User: The target is cation tolerance protein CutA from Idiomarina.

Target sequence: MTTPIRMVYTTTDDGEVADRLAKTMIERRLAACVKIVPKVSSYYRWEDKVQCDSEYWLVIKTHHWQVANLKQFISEQHNYDSPEFIVTEIVDGLESYLDWVEVQTKP

Starting nanobody, numbered sequentially: EVQLVESGGGLVQPGGSLRLSCAASGRTSGINTMGWFRQAPGKGRELVASIDKDGRDTYYPDSVEGRFTISRDNAKRMVYLQMNSLRAEDTAVYYCAANEYLRYGPPEIYWGQGTQVTVSS

Structure prediction before any mutation:
Amino acid sequence: MTTPIRMVYTTTDDGEVADRLAKTMIERRLAACVKIVPKVSSYYRWEDKVQCDSEYWLVIKTHHWQVANLKQFISEQHNYDSPEFIVTEIVDGLESYLDWVEVQTKP
Amino acid sequence: EVQLVESGGGLVQPGGSLRLSCAASGRTSGINTMGWFRQAPGKGRELVASIDKDGRDTYYPDSVEGRFTISRDNAKRMVYLQMNSLRAEDTAVYYCAANEYLRYGPPEIYWGQGTQVTVSS
């Protein structure tokens, strides 16, 4: 059992990019809400070495109907060539909040 | 300038099956998500199935999950809804819908004219 509401995550190292992506996603109804979490430490292996970067983490709420459009938007507008784009299901939530998310992302 | 034409509706007995088809024409390259909505008499329009461009990600509400299957053939520009184990409450006009990505503005939604499905003894 799940709702049609989706959580989407991406990251960027540029705060101005984070802000522009967030504002545009809301303006175009690709998302209902975007939170920007600054100064996350991202550890990963690259070319057989452990890296640590400081990034902005974008936490996005949207509707299944818009996920594919959001993915295309991020792939085209993100400053990384291969950005993180991960989608998770939301199984439950406050009904009025989930309805609000749907209203903000419905055509 | 995307046009959607549904077919396959009709009268069927409870427990029966129908397959709806939706043919898309025009500039379809920007279409990402497609789906089926239905509207029963006196009710609002409700999403019953959606499918992403690649056919990998689908969504169904609880009312139809396990009974309805959406599929997509991008080469033929077709979207299908296989409806099994039909119930009287599935009676509705079924609409095909397409969600188009636009680079410079909000996404755009296209609707078909609808096809009637009636489930009756």

Expert: All structures and binding effects here come from computation rather than measurement.

User: The first candidate is I31->V + N32->L, in CDR1. Binder I31 has no steady contact, while N32 rests on target A68 and hydrogen-bonds to N69 and Q72. What happens?

Expert: Predicted affinity rises, making this the current lead. V31 still has no steady contact, and L32 trades the hydrogen bonds for packing against target A68 and Q72. Binder L47 picks up target W65, while binder T33 and N99 lose bonds to target W65 and Q66, respectively. Leucine may suit this helical surface, though neither substitution is tested alone.

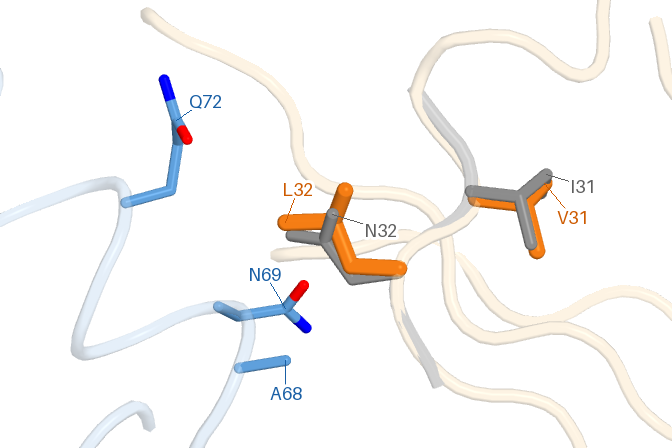
N32->L + I31->V, with old side chains gray, new ones orange, and target A68, N69 and Q72 blue. These views use one predicted model apiece and draw its polar contacts as dashes; the text goes by what most predictions agree on, which may be fewer bonds.

User: What about L102->Y + P107->H in CDR3? Binder L102 grazes target R28, and binder P107 lies against target L30 and N69.

Expert: The pair is expected to reduce affinity. Y102 remains peripheral, while H107 hydrogen-bonds to target Q66 and the R28 backbone. Those bonds may not repay the loss of proline's packing, especially as binder P106 also leaves R28.

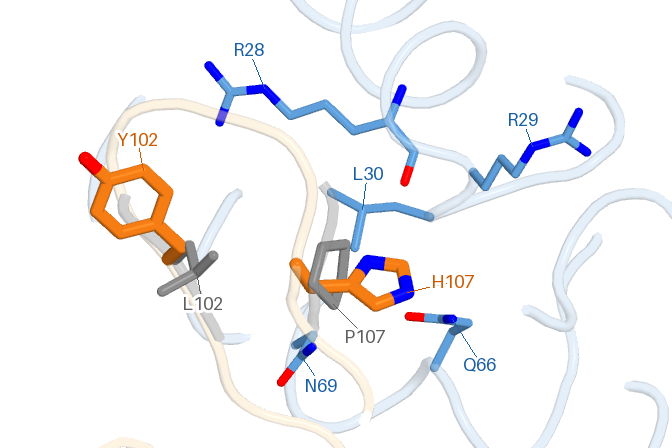
P107->H + L102->Y beside target R28, R29, L30, Q66 and N69.

User: And D54->S + R103->P? Binder D54, in CDR2, has no stable contact. R103, in CDR3, forms a salt bridge with target E76 and bonds through its backbone to target R28.

Expert: This is expected to enhance affinity, and both substitutions join the current lead. S54 makes no steady contact either. P103 gives up the salt bridge but keeps the backbone bond, and binder N99 regains its bond to target Q66. Proline may stiffen the loop in a useful shape, though S54 could also contribute.

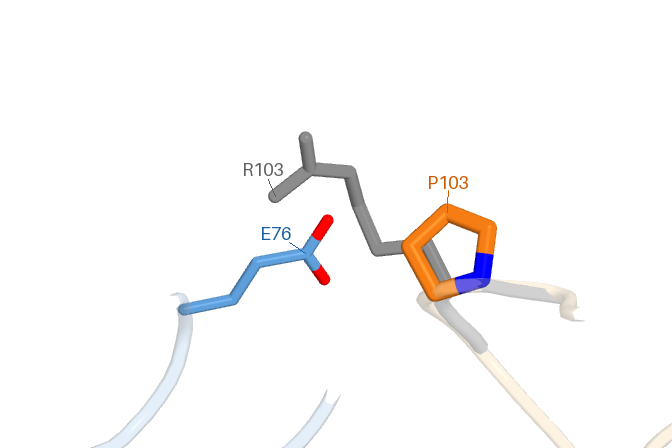
R103->P with target E76.

User: How does binder L102->Y fare alone, where leucine only brushes target R28?

Expert: Predicted affinity falls, so leucine stays. Tyrosine brushes R28 too, and the contacts don't explain the loss. It does suggest that P107->H need not bear all the blame earlier.

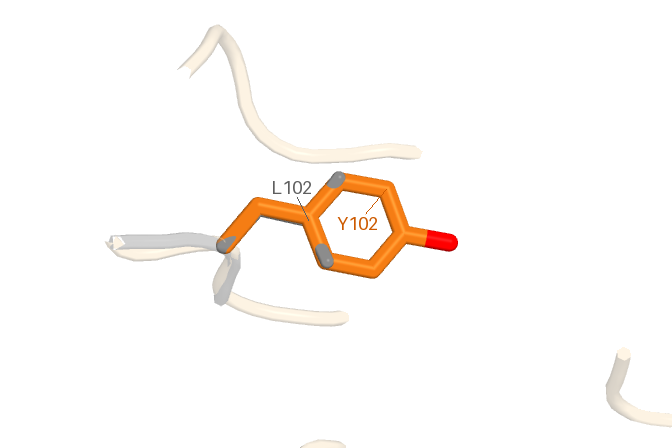
L102->Y, with no target residue near enough to draw.

User: Next is T58->S in CDR2, where threonine lightly touches target H64.

Expert: Predicted affinity is about the same, and the current lead stands. Serine keeps that light touch, so threonine's methyl group seems dispensable. Binder N99 loses its bond to target Q66 without evident cost.

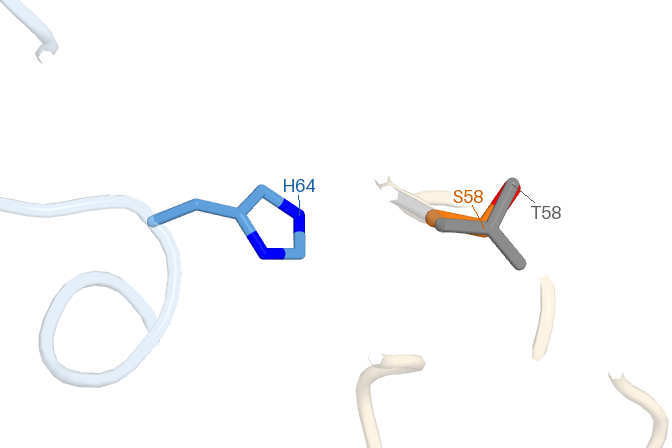
T58->S near target H64.

User: Consider S50->F + N99->F. In CDR2, S50 hydrogen-bonds to target H64. In CDR3, N99 lies against target W65 and bonds to its backbone, as well as to Q66 and N69.

Expert: Predicted affinity falls sharply. No reliable binding arrangement emerges, so the new contacts are unknown. Phenylalanine side chains cannot supply those hydrogen bonds, and their bulk probably crowds the site.

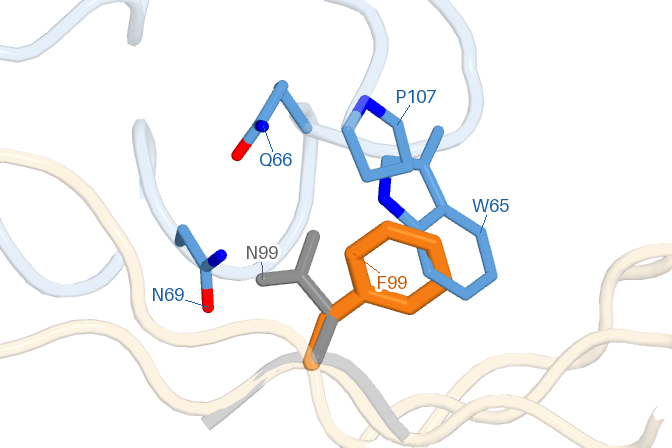
N99->F laid onto the earlier design's pose, with target W65, Q66, N69 and P107.

User: What of M34->A + P106->W? M34 in CDR1 skims target W65, and P106 in CDR3 sits against target R28.

Expert: Together they are expected to hurt badly. A34 still skims W65, but W106 only grazes target E27 and R28, and binder P107 shifts from target N69 to R28. Losing proline may reshape the loop, while shortening methionine could leave a cavity inside the nanobody.

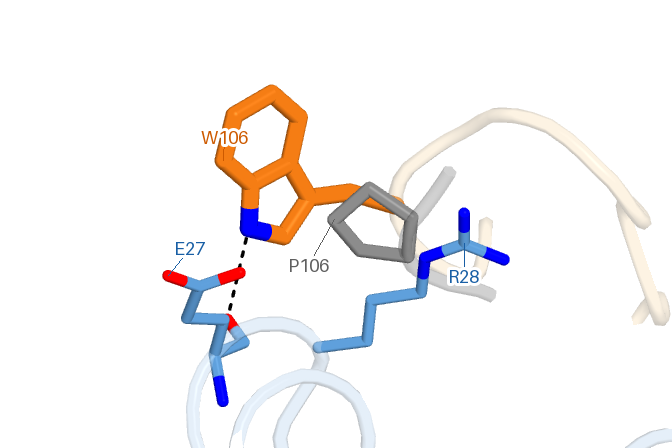
P106->W beside target E27 and R28.

User: How about Y59->H + P107->T? Binder Y59, in CDR2, covers target T3, P4 and H64, while binder P107 meets target L30 and N69.

Expert: There is a large fall in predicted affinity. H59 keeps P4 and H64 and bonds to target R6, but loses T3. T107 makes only glancing contacts, and binder P106 comes off target R28. Again, a new hydrogen bond seems a poor exchange for lost packing.

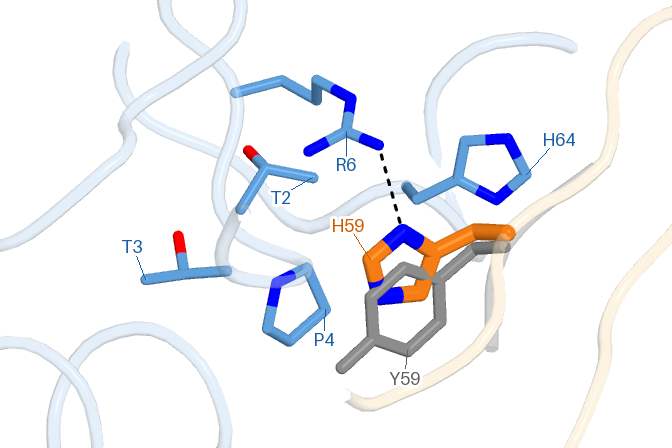
Y59->H among target T2, T3, P4, R6 and H64.

User: Then T33->H + Y59->S? T33, in CDR1, leans on target W65, and binder Y59 spans target T3, P4 and H64.

Expert: This is expected to reduce affinity greatly, and the nanobody cannot be placed with confidence. Histidine may be too large beside W65, and serine too small to replace an aromatic ring, but their effects can't be separated.

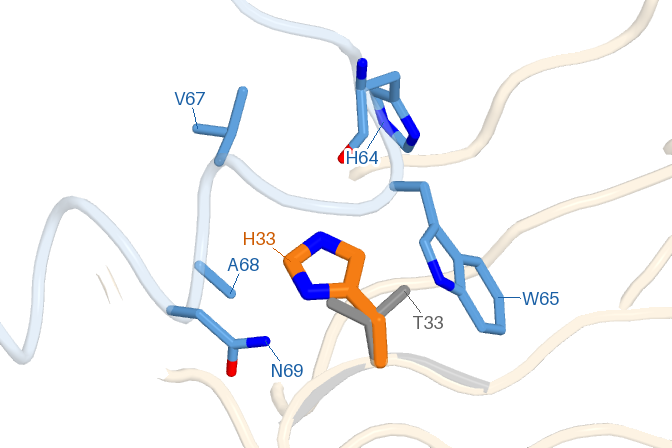
T33->H overlaid on the earlier design's pose, with target H64, W65, V67, A68 and N69.

User: What does Y104->L do? This CDR3 tyrosine hardly reaches target R28.

Expert: It leaves predicted affinity essentially unchanged and is not kept. Leucine is just as marginal against R28, suggesting that the ring contributes little.

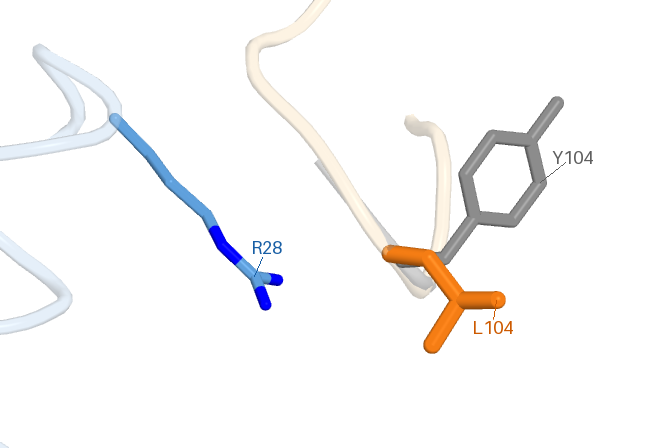
Y104->L near target R28.

User: And Y104->D, replacing that same lightly touching tyrosine with an acid?

Expert: Predicted affinity holds about level, so Y104 remains. Aspartate could in principle pair with target R28, but it only skims it, perhaps staying mostly in water. The bond from binder N99 to target Q66 drops out.

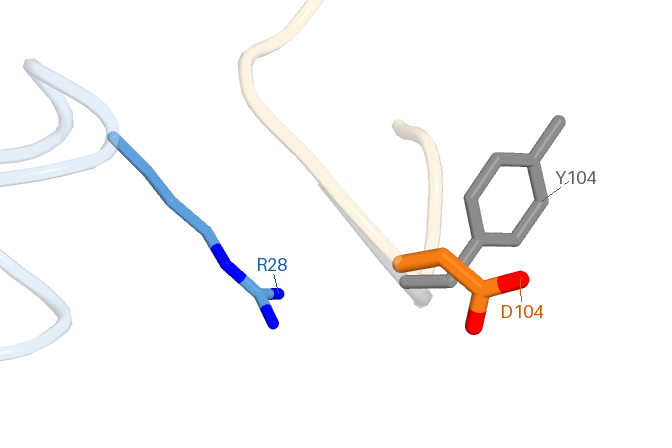
Y104->D near target R28.

User: Next door in CDR3, G105 also grazes target R28. What about G105->E?

Expert: It is expected neither to help nor to hurt, and is not carried forward. Glutamate forms no salt bridge with R28. Merely placing an opposite charge nearby appears insufficient.

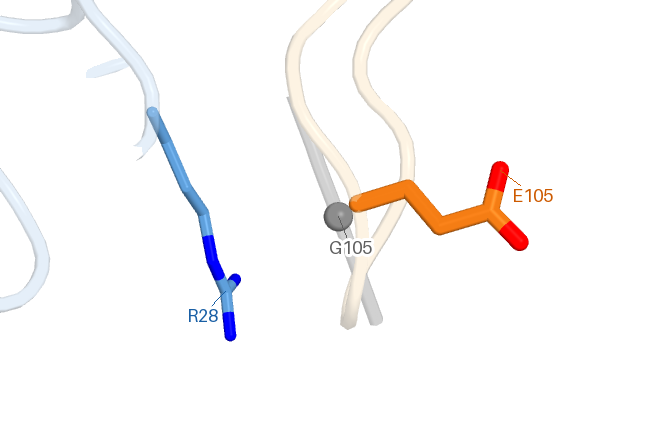
G105->E with target R28.

User: Take L32->S + Y101->M. Binder L32 contacts target A68 and Q72. Y101, in CDR3, lies across target N69, Q72, F73 and E76, hydrogen-bonding to E76.

Expert: Predicted affinity falls steeply. S32 bonds to target N69 but loses leucine's packing, and M101 touches target L30, N69 and F73 while giving up Q72 and E76. Binder T33 regains its bond to the target W65 backbone, but binder P107 leaves N69. Both substitutions plausibly loosen the grip on the helix.

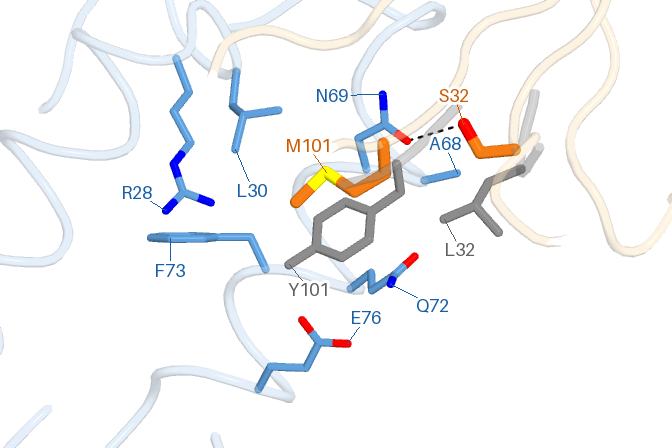
Y101->M + L32->S with target R28, L30, A68, N69, Q72, F73 and E76.

User: What about S29->F in CDR1 + K53->R in CDR2? Neither original residue contacts the target steadily.

Expert: They are expected to hurt a great deal. Neither replacement makes steady contact, yet binder L32 loses target A68 and Q72, and binder D57 stops packing against target H64. Binder Y101 gains a backbone bond to target N69. An indirect shift in the loops or the binding pose may be responsible.

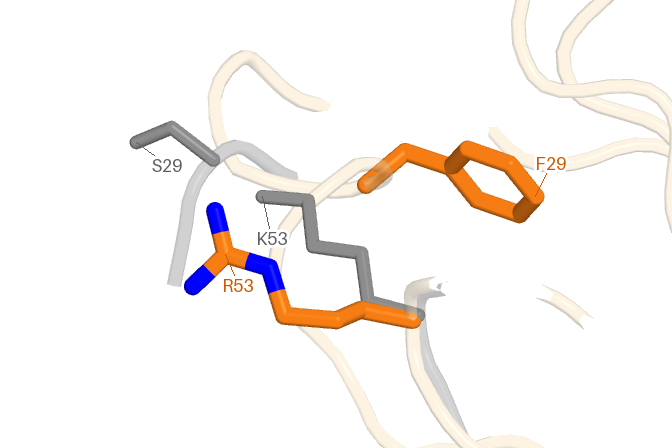
S29->F + K53->R, with the old binder laid onto the new pose and no target residue close enough to draw.

User: How does L32->N + A97->W compare? Binder L32 sits on target A68 and Q72, and A97, in CDR3, on target W65.

Expert: Predicted affinity falls. N32 recovers its original contacts. W97 touches W65, but binder N99 and I109 no longer pack there, suggesting that the large ring displaces its neighbors. New contacts from the binder D57 backbone to target H64, and from binder P107 to target P107, apparently don't compensate. Losing leucine may also matter.

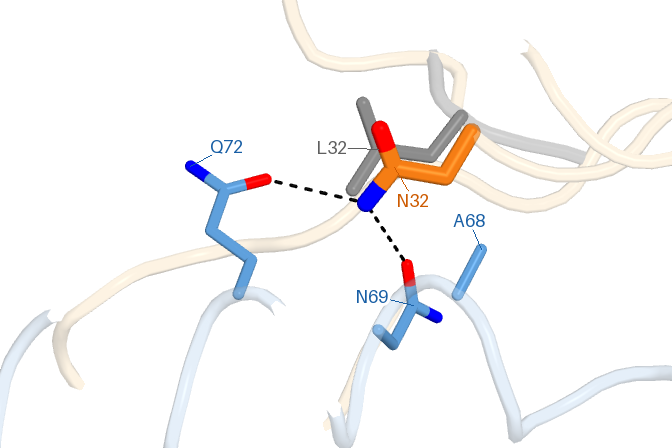
L32->N beside target A68, N69 and Q72.

User: And S50->N + Y101->I? Binder S50 bonds to target H64, while binder Y101 covers target N69, Q72, F73 and E76.

Expert: This candidate is expected to reduce affinity severely. N50 keeps the H64 bond and adds packing against target W65, but I101 reaches only N69 and Q72. Losing F73 and E76 is the likelier cause, though N50 isn't cleared.

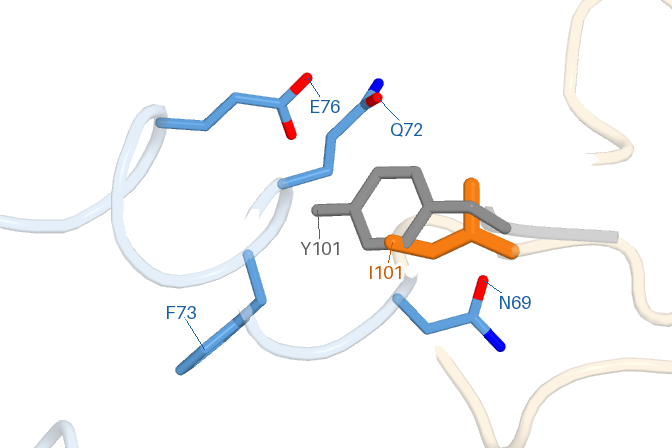
Y101->I against target N69, Q72, F73 and E76.

User: What happens with S50->E + N99->T? Binder S50 engages target H64, and binder N99 engages target W65, Q66 and N69.

Expert: Predicted affinity falls a long way, with no trustworthy pose to inspect. Both replacements are polar, so polarity alone seems inadequate. Glutamate may be too long, or threonine unable to reproduce asparagine's bonds.

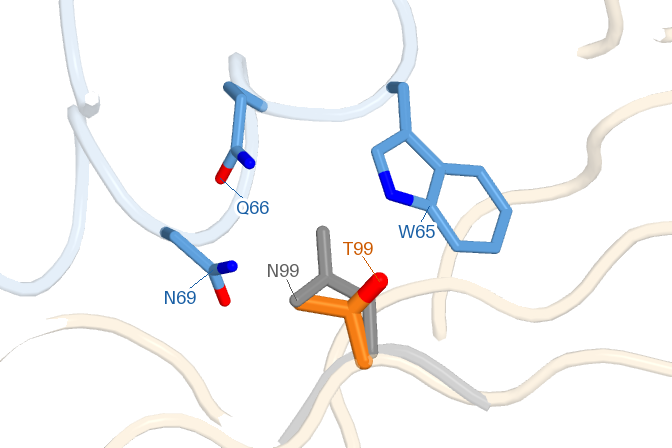
N99->T superimposed on the earlier design's pose, with target W65, Q66 and N69.

User: Consider D57->E + Y101->M. D57, in CDR2, both packs against and bonds to target H64, and binder Y101 lies on target N69, Q72, F73 and E76.

Expert: The combination is expected to hurt greatly. E57 scarcely meets H64, and M101 retains only N69 and F73. Binder L32 gains N69 as binder P107 loses it, and binder N99 releases target Q66. Aspartate's shorter reach and tyrosine's ring and hydroxyl may all matter.

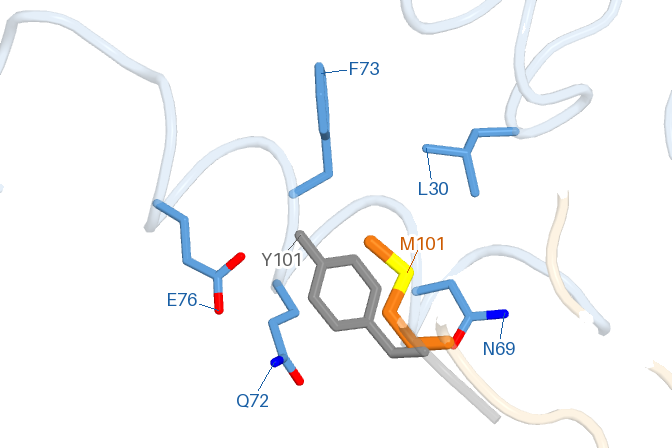
Y101->M with target L30, N69, Q72, F73 and E76.

User: What about I109->V in CDR3, where isoleucine rests against target W65 and P107?

Expert: It is expected to help, and this becomes the current lead. Valine keeps both contacts, while the bond from binder N99 to target Q66 disappears. The smaller branched side chain may fit more comfortably, though the contacts don't reveal why.

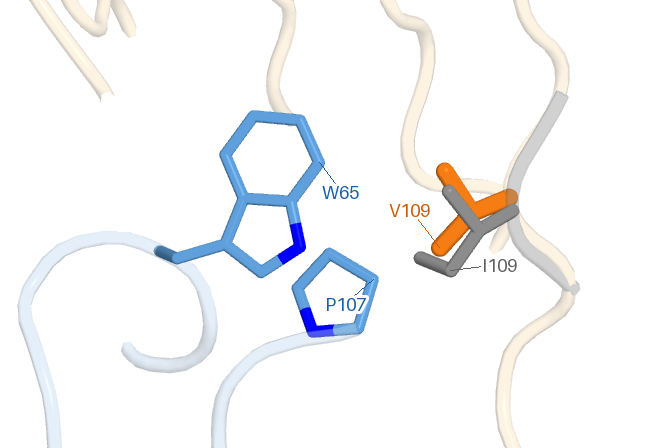
I109->V beside target W65 and P107.

User: Which design comes out best overall?

Expert: The one carrying I31->V + N32->L + D54->S + R103->P + I109->V. Its predicted affinity is far above that of the start, and its interface is modelled with confidence.

Final sequence: EVQLVESGGGLVQPGGSLRLSCAASGRTSGVLTMGWFRQAPGKGRELVASIDKSGRDTYYPDSVEGRFTISRDNAKRMVYLQMNSLRAEDTAVYYCAANEYLPYGPPEVYWGQGTQVTVSS

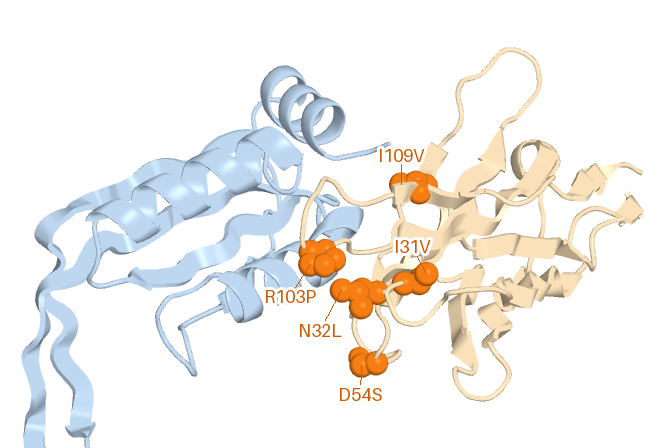
The whole final complex, with the target pale blue, the binder pale orange, and side chains that differ from the start as orange spheres.

User: So what does this target want from a binder?

Expert: The predictions favor a close fit around target W65, supplied by binder T33, F37, A97, N99 and V109, with valine preferred over isoleucine at 109. They favor short polar side chains at binder S50 and D57 for target H64, and asparagine at 99 for bonding to the target W65 backbone and N69. Its bond to target Q66 seems optional.

Along the target helix from A68 to E76, they favor a hydrophobic L32 and the ring and hydroxyl of Y101. Binder Y59 provides an aromatic surface for target T3, P4 and H64, while binder prolines 103, 106 and 107 hold CDR3 against target R28, L30 and N69. Most of these preferences are inferred from paired substitutions, so individual credit is uncertain.

The predictions argue against adding bulk around target H64 and W65, trading packing for hydrogen bonds, or placing tyrosine at binder 102. Binder positions 58, 104 and 105 tolerate the substitutions tried without predicted gain, but even residues away from the target, such as the binder's S29 and K53 changed together, can be costly to replace.